An antibody Fv against a bacterial DUF5615 protein, variant by variant

Our target is a bacterial DUF5615 domain-containing protein, with this sequence: MKILLDMNLSPSWVSTLRDGGHQATHWSSVGDASAPDTEIMQWARDHEHVVFTHDLDYGALLYATNASAPSVIQIRGEELRPQFIGDLVMSAIRKASVDLLAGALVTIDPHKMRISTLPLGRKG

Our starting binder is an antibody Fv, with these two chains: VH: QVELVQSGAEVKKPGESLKISCKGSGYTSTPKAIGWVRQAPGKGLEWMGEIYLNSGLTEYSPSFQGQVTISADKSISTAYLQWSSLKASDTAMYYCARYDFDINAYHYWGQGTLVTVSS VL: DIALTQPASVSGSPGQSITISCTGTSSDVRYFNYVSWYQQHPGKAPKLMIYEDSKRPSGVSNRFSGSKSGNTASLTISGLQAEDEADYYCSSVGNSESYAVFGGGTKLTVL

Modelled complex:
Amino acid sequence: MKILLDMNLSPSWVSTLRDGGHQATHWSSVGDASAPDTEIMQWARDHEHVVFTHDLDYGALLYATNASAPSVIQIRGEELRPQFIGDLVMSAIRKASVDLLAGALVTIDPHKMRISTLPLGRKG
Amino acid sequence: QVELVQSGAEVKKPGESLKISCKGSGYTSTPKAIGWVRQAPGKGLEWMGEIYLNSGLTEYSPSFQGQVTISADKSISTAYLQWSSLKASDTAMYYCARYDFDINAYHYWGQGTLVTVSS
Amino acid sequence: DIALTQPASVSGSPGQSITISCTGTSSDVRYFNYVSWYQQHPGKAPKLMIYEDSKRPSGVSNRFSGSKSGNTASLTISGLQAEDEADYYCSSVGNSESYAVFGGGTKLTVL
């Protein structure tokens, strides 16, 4: 899976994700550190990447724009370092891989995972 | 080289406690899970549950939830399977296996620990 | 929740090809994901033969092949040899509500 990390997660996630069999890129190697979330999301769509983030704004943007892509992995909690939660994230990606390839928001916290199929807001 | 070495065979009576171990060697800092698999005599493989060595998160099969405890000591790369009160039906071979996320399969298996529970 | 159904036994003669099926019982095929196959000789630990539906680990003979279509996976062994006589298990990894499962196993006899 191709994964784009935004600026709120450490670049050290790149090696962890690669060790788990994924292609990983940190936004700091792609564009401006001050780039808006909409620019990061567009790059992810254009390059078929899943966004990995701690930022709640990506979910809100997916909802507001009724978007079908990019898929987003949103991690919540106090501990964000890969040496402590890397296996939790890998397990979540494994369990949600079909959904992430089709379009989903996957929210991970220390004790549970939630999958929401994209688009988030479209029911009517 | 990854190697999983399990503790030796056990002969126990019903009602006794038991804790068996699975020690890894050749581990890297990569994310991984250690699963426990039961095989009763002449029967198939049954997934019991797993533990993620970095986070300490555990998951159990519904059939084994509340029946066993899976734990780990990260400092010595060792996972454990524990019973508070053994039953004769716990007689089985118990394997530990390492789930590798880059291949999405149980790539490495321990040699097995035979547990015999009889009166 | 997903169960994996395998035939209890299959047999073949040396040099033949045989196929072992593994069928998920859920109508939702996303619960039938990352199929792997394990070979177990008597008294030995299982050995990974196929991962991610059709890929072989290093050191596994190309006589072993895997495929998946819908909720059915297949392990095919070509050029059957006496040492292929063993038990074979499929395994699948599911979604957020699932956990790893094994099929009931298939005993392969080489006649």
């Amino acid at each position: 899976m191709k994964i784009l990390l935004d600026m709120n997660l450490s670049p050290s996630w790149v090696s962890t994700l690669r060790d788990g069999g994924h292609q990983a890129t940190h936004w700091s190697s792609v564009g401006d550190a001050s780039a808006p979330d909409t620019e990061i999301m567009q790059w992810a769509r254009d390059h078929e990447h899943v966004v990995f983030t701690h930022d709640l704004d990506y979910g809100a943007l997916l909802y507001a724009t009724n978007a079908s892509a990019p898929s987003v992995i949103q991690i919540r909690g106090e501990e964000l370092r890969p040496q402590f939660i890397g296996d939790l994230v890998m397990s979540a990606i494994r369990k949600a891989s079909v959904d992430l390839l089709a379009g989903a928001l996957v929210t991970i916290d220390p004790h549970k995972m939630r999958i929401s199929t994209l688009p988030l807001g479209r029911k009517g | 080289q990854v190697e999983l070495v399990q503790s030796g065979a056990e002969v126990k009576k019903p009602g006794e406690s038991l804790k068996i171990s699975c020690k890894g060697s050749g581990y890297t800092s990569t994310p991984k899970a250690i699963g426990w698999v039961r095989q009763a005599p002449g029967k198939g493989l049954e997934w019991m549950g797993e533990i993620y060595l970095n986070s300490g998160l555990t998951e159990y099969s519904p059939s084994f939830q509340g029946q066993v405890t899976i734990s780990a000591d990260k400092s010595i790369s060792t996972a454990y399977l524990q019973w508070s009160s053994l039953k004769a039906s716990d007689t089985a071979m118990y394997y530990c296996a390492r789930y590798d996320f880059d291949i999405n399969a149980y790539h490495y298996w321990g040699q097995g620990t035979l547990v015999t529970v009889s009166s | 929740d997903i169960a994996l159904t395998q035939p209890a036994s299959v047999s073949g003669s040396p040099g033949q090809s045989i196929t072992i099926s593994c069928t998920g019982t859920s109508s939702d095929v996303r619960y039938f994901n990352y199929v792997s196959w394990y070979q177990q000789h008597p008294g030995k630990a299982p050995k990974l033969m196929i991962y991610e539906d059709s890929k072989r680990p290093s050191g596994v003979s190309n006589r072993f092949s895997g495929s998946k279509s819908g909720n059915t996976a297949s392990l095919t062994i070509s050029g059957l040899q006496a040492e292929d006589e063993a038990d074979y298990y499929c395994s699948s990894v599911g979604n957020s509500e699932s956990y790893a499962v094994f099929g009931g196993g298939t005993k392969l006899t080489v006649l």

The site is largely helical and draws on two stretches of the target. One includes T16, D19 and G20, and the other presents D87, M90, S91, R94, K95, S97 and V98. At the start, the heavy chain covers the first stretch and the region around target D87, the light chain lies toward target S97 and V98, and both chains meet at target R94.

Every structure here is a prediction, and every statement about binding is inferred from those predictions, with nothing measured. Residues are numbered sequentially along each chain, not by an antibody convention. We compare each variant with the parent sequence, meaning the best design up to that point.

We begin with heavy-chain Y99E, in CDR-H3, which scores far below the parent sequence. The tyrosine lies against target R94. A glutamate might seem a natural partner for that arginine, yet the model can no longer place the antibody reliably. Arginine also has a flat guanidinium group and a hydrocarbon stem, both of which pack well against a ring, so the likely reading is that an opposite charge cannot replace the aromatic surface here.

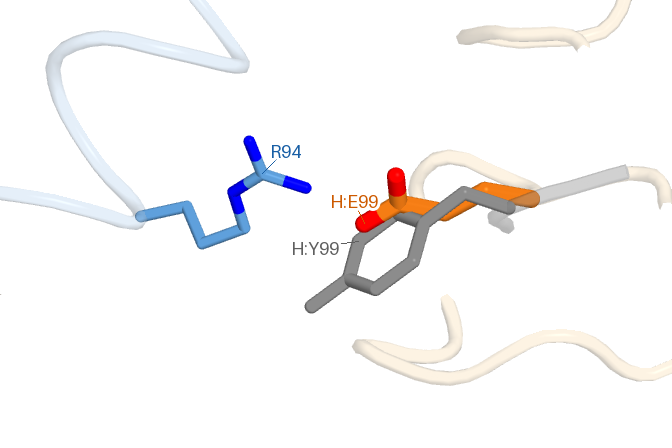
Heavy-chain Y99E is overlaid on the parent pose beside target R94, with the old side chain in gray, the new one in orange and the target in blue. Dashes in these pictures mark polar contacts in a single prediction; the text goes by what most predictions agree on, which may be fewer bonds.

Next, heavy-chain F101Y is paired with light-chain G94L, and the calculation strongly disfavors the pair. In the parent, the CDR-H3 phenylalanine rests on target M90, S91 and R94, while the CDR-L3 glycine only grazes target R94 and K95. The variant gives no dependable structure. The added hydroxyl may be costly to bury, or the leucine may lack room, and we cannot separate the two.

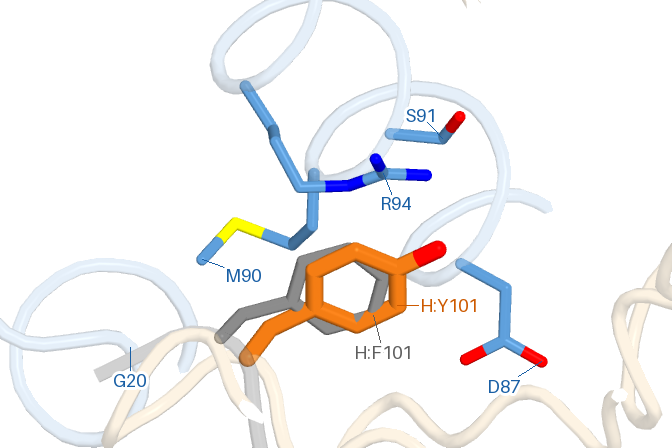
Heavy-chain F101Y is shown among target G20, D87, M90, S91 and R94.

Heavy-chain T30Q, in CDR-H1, is less likely to bind, by the model. The threonine sits against target D19, and with glutamine the placement of the antibody becomes uncertain. Perhaps a short polar side chain fits beside this aspartate more easily than a long, flexible one.

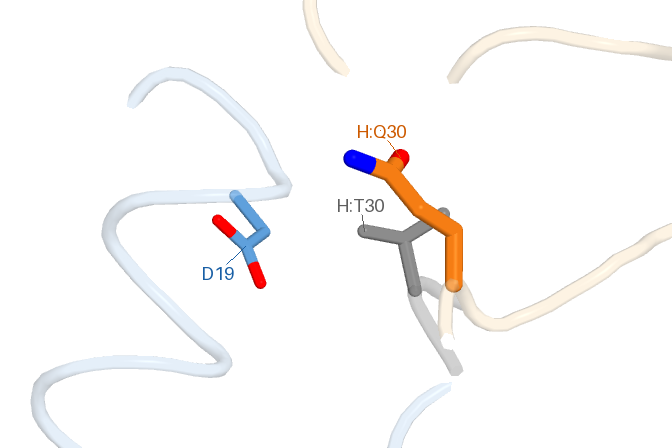
Heavy-chain T30Q is superimposed on the parent pose next to target D19.

The CDR-H3 double mutation, heavy-chain Y99A/D102Y, scores far below the parent sequence. It removes the ring that meets target R94 and puts a bulky one where the aspartate touches target G20. No convincing complex emerges. Loss of the ring would fit what we saw with glutamate, although the new tyrosine may share the blame.

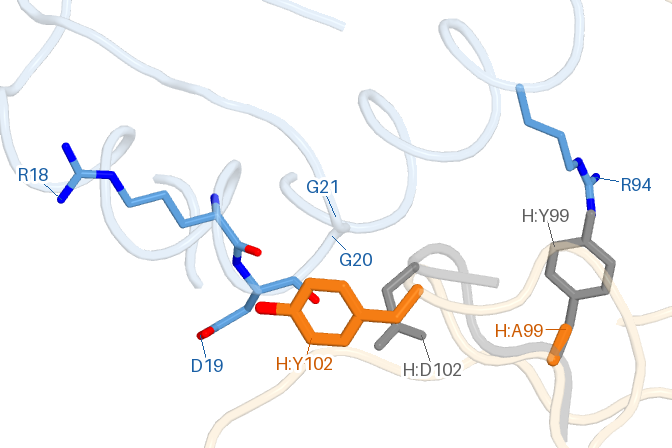
Heavy-chain Y99A/D102Y is overlaid on the parent pose with target R18, D19, G20, G21 and R94.

Now take light-chain N33R, in CDR-L1, which scores far above the parent sequence. The asparagine hydrogen-bonds to target S97. Arginine keeps that bond, adds one to the backbone of target K95, and lies against target V98. Its length plausibly lets it donate to a backbone carbonyl while its stem covers the valine.

Nearby, light-chain Y31 gains packing on target V98 and a hydrogen bond to target D99, and light-chain S96 gains a backbone hydrogen bond with target K95. In exchange, heavy-chain L53 loses its backbone bond to target D87, and salt bridges disappear between heavy-chain E59 and target K95 and between light-chain R30 and target D99. We carry N33R forward into the parent sequence.

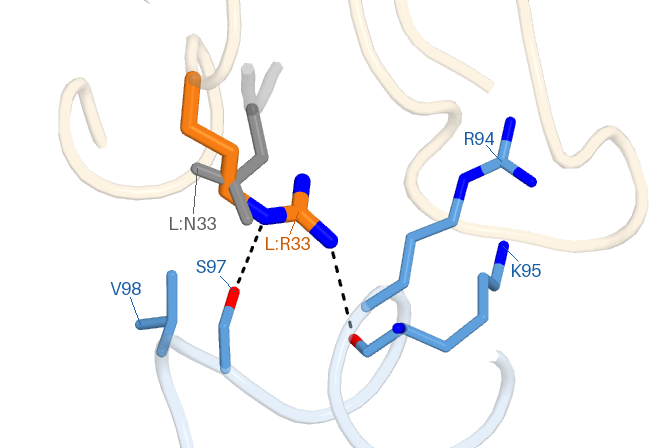
Light-chain N33R is shown with target R94, K95, S97 and V98.

Heavy-chain N54D, in CDR-H2, is strongly disfavored by the calculation. The asparagine makes a backbone hydrogen bond to target D87. Aspartate has nearly the same shape and could in principle keep that bond, but the model finds no settled arrangement. Repulsion between the new carboxylate and target D87 is the simplest inference.

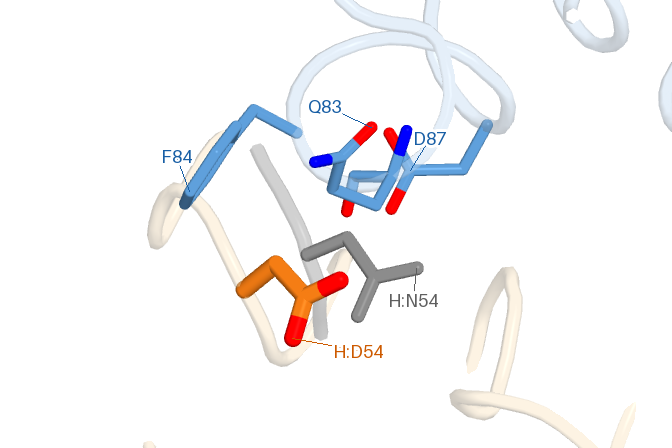
Heavy-chain N54D is placed on the parent pose near target Q83, F84 and D87.

With heavy-chain E50D/F101L, the model makes binding much less likely. The CDR-H2 glutamate forms a salt bridge with target R94, and the phenylalanine contacts that same arginine along with target M90 and S91. Each mutation keeps the general chemistry but shrinks the side chain. Lost reach could explain the result, though we have no trustworthy pose and cannot say which mutation matters more.

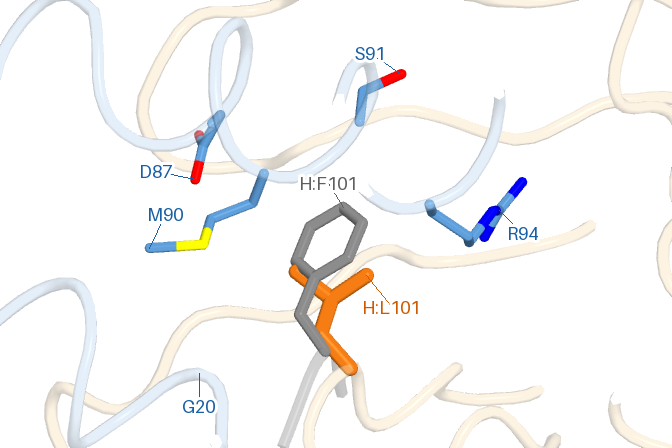
Heavy-chain F101L is drawn with target G20, D87, M90, S91 and R94.

Heavy-chain P31E/E50D scores far below the parent sequence. The CDR-H1 proline nestles among target T16, G86, D87 and M90, so glutamate would bring a charge next to a methionine and an aspartate. The shorter acid at heavy-chain position 50 may also strain the bridge to target R94. Both remain conjecture, because the predicted complex is unreliable.

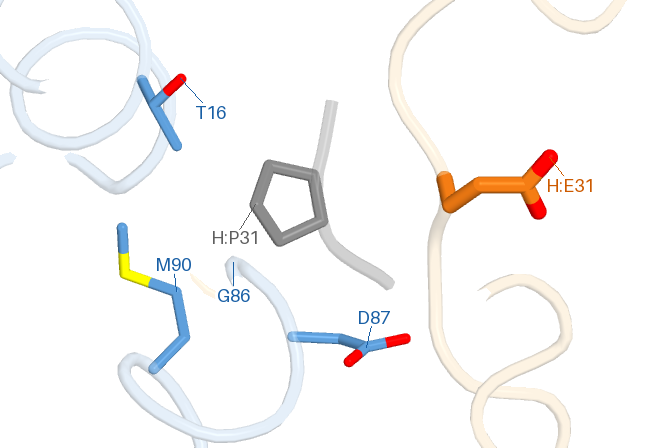
Heavy-chain P31E is superimposed on the parent pose among target T16, G86, D87 and M90.

Combining heavy-chain P31N with light-chain Y99W gives a variant that the calculation strongly disfavors. This tyrosine belongs to CDR-L3, where it leans on target R94 and K95 and makes a backbone hydrogen bond with that arginine. The variant's docking is too uncertain to read. Asparagine may be too polar for the proline's spot by target M90, or tryptophan may crowd the light-chain contact.

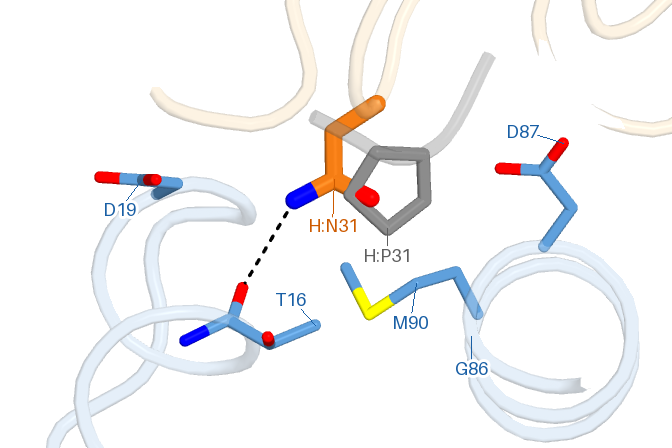
Heavy-chain P31N appears with target T16, D19, G86, D87 and M90.

Combining heavy-chain P31I with light-chain Y31W gives a variant that scores above the parent sequence. Isoleucine keeps the proline's contact with target M90 and trades the others for target D19. In CDR-L1, tryptophan stays on target V98 but gives up the tyrosine's hydrogen bond to target D99.

The pose also shifts. Heavy-chain T30 gains side-chain and backbone hydrogen bonds to target D19, and heavy-chain S55 settles against target D87. Meanwhile, heavy-chain Y52 loses its bond to target S91, heavy-chain N54 its backbone bond to target D87, and heavy-chain F101 its contact with target M90. Nonpolar side chains plausibly suit the methionine and valine, but neither mutation can take the credit alone. Both join the parent sequence.

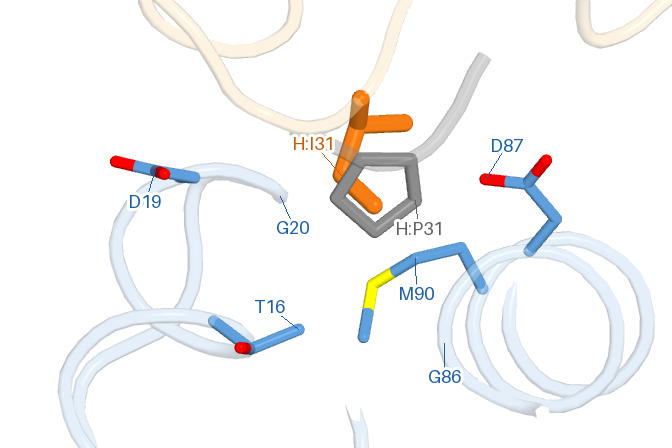
Heavy-chain P31I appears with target T16, D19, G20, G86, D87 and M90.

Back in CDR-H3, heavy-chain Y99W/D102K is favored by the calculation. Tryptophan lies against target R94 as tyrosine does, preserving the aromatic face that glutamate and alanine lack. The parent's aspartate by now only brushes target R18 and G21, whereas the longer lysine hydrogen-bonds to the backbone of target R18. Light-chain S96 also gains packing against target K95. The broader ring, the new bond or both may be responsible, and we keep both mutations.

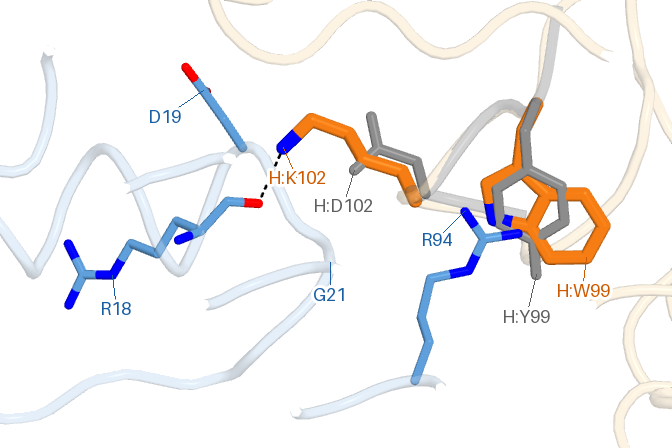
Heavy-chain Y99W/D102K is shown with target R18, D19, G21 and R94.

Heavy-chain F101L together with light-chain Y99H scores below this parent sequence. Leucine touches target G20 and R94, just as the phenylalanine now does. Histidine stays against target R94 but lacks the tyrosine's hydrogen bond to target S91. Although heavy-chain K102 picks up contact with target G21, heavy-chain T30 loses its backbone bond to target D19, light-chain R33 its bond to target S97, and light-chain S96 its packing on target K95. Together, the smaller side chains seem to loosen the interface well beyond their own positions.

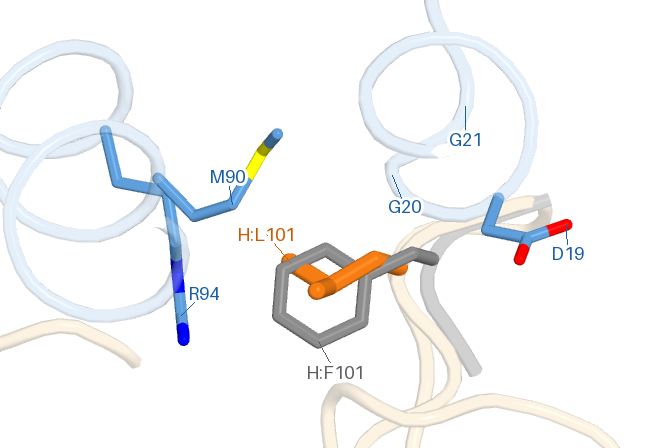
Heavy-chain F101L is drawn with target D19, G20, G21, M90 and R94.

Heavy-chain W99E/F101L is much less likely to bind, by the model. Both rings flank target R94 in the parent, and without them the antibody has no well-defined position. This agrees with the earlier glutamate at heavy-chain position 99, though the leucine may contribute too.

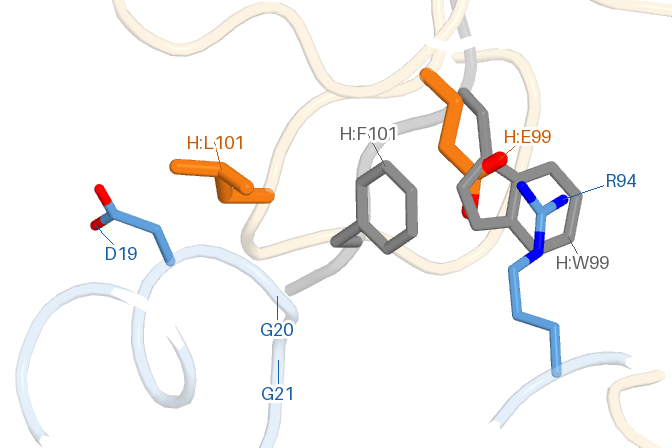
Heavy-chain W99E/F101L is overlaid on the parent pose with target D19, G20, G21 and R94.

Heavy-chain Y52R with light-chain D28V scores far below the parent sequence. The CDR-H2 tyrosine spans target D87 and S91 and hydrogen-bonds to target R94, while the CDR-L1 aspartate hardly reaches target V98. We get no credible pose to inspect. Losing the ring and placing a positive charge beside target R94 is a plausible cause, but an effect of valine on the light-chain loop cannot be excluded.

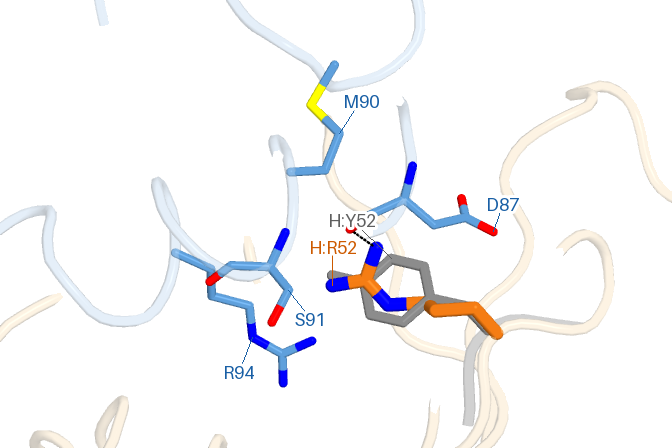
Heavy-chain Y52R is shown with target D87, M90, S91 and R94.

The best design of the series therefore carries heavy-chain P31I/Y99W/D102K and light-chain Y31W/N33R, and it scores far above the start, with a confidently predicted interface. Here is its sequence: VH: QVELVQSGAEVKKPGESLKISCKGSGYTSTIKAIGWVRQAPGKGLEWMGEIYLNSGLTEYSPSFQGQVTISADKSISTAYLQWSSLKASDTAMYYCARWDFKINAYHYWGQGTLVTVSS VL: DIALTQPASVSGSPGQSITISCTGTSSDVRWFRYVSWYQQHPGKAPKLMIYEDSKRPSGVSNRFSGSKSGNTASLTISGLQAEDEADYYCSSVGNSESYAVFGGGTKLTVL

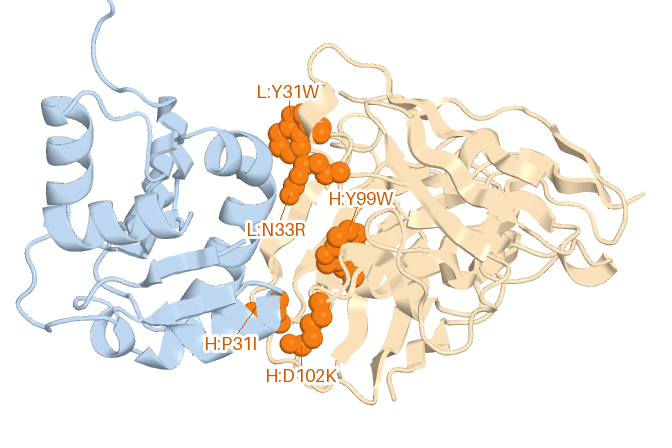
The whole final complex is shown with the target in pale blue, the binder in pale orange and the side chains that differ from the start as orange spheres.

So what does this target want from a binder? The predictions favor surrounding target R94 with aromatic side chains: tyrosine, tryptophan and phenylalanine at heavy-chain positions 52, 99 and 101, and tyrosine at light-chain position 99. Heavy-chain E50 supplies the countercharge, and heavy-chain E59 again pairs with target K95 in the final complex.

Around that center, they favor long hydrogen-bond donors that can reach the target's backbone. Arginine at light-chain position 33 has the clearest support, while lysine at heavy-chain position 102 is supported only as part of a pair. The same caution applies to the nonpolar contacts of heavy-chain I31 on target M90 and light-chain W31 on target V98. Small, neutral polar residues, heavy-chain T30 and S55, meet target D19 and D87.

The predictions disfavor an acid at heavy-chain position 54 or 99 and glutamine at heavy-chain position 30. On the weaker evidence of paired mutations, they also argue against shortening heavy-chain E50, making heavy-chain position 31 polar, adding bulk at light-chain G94, or replacing heavy-chain Y52, heavy-chain F101 or light-chain Y99.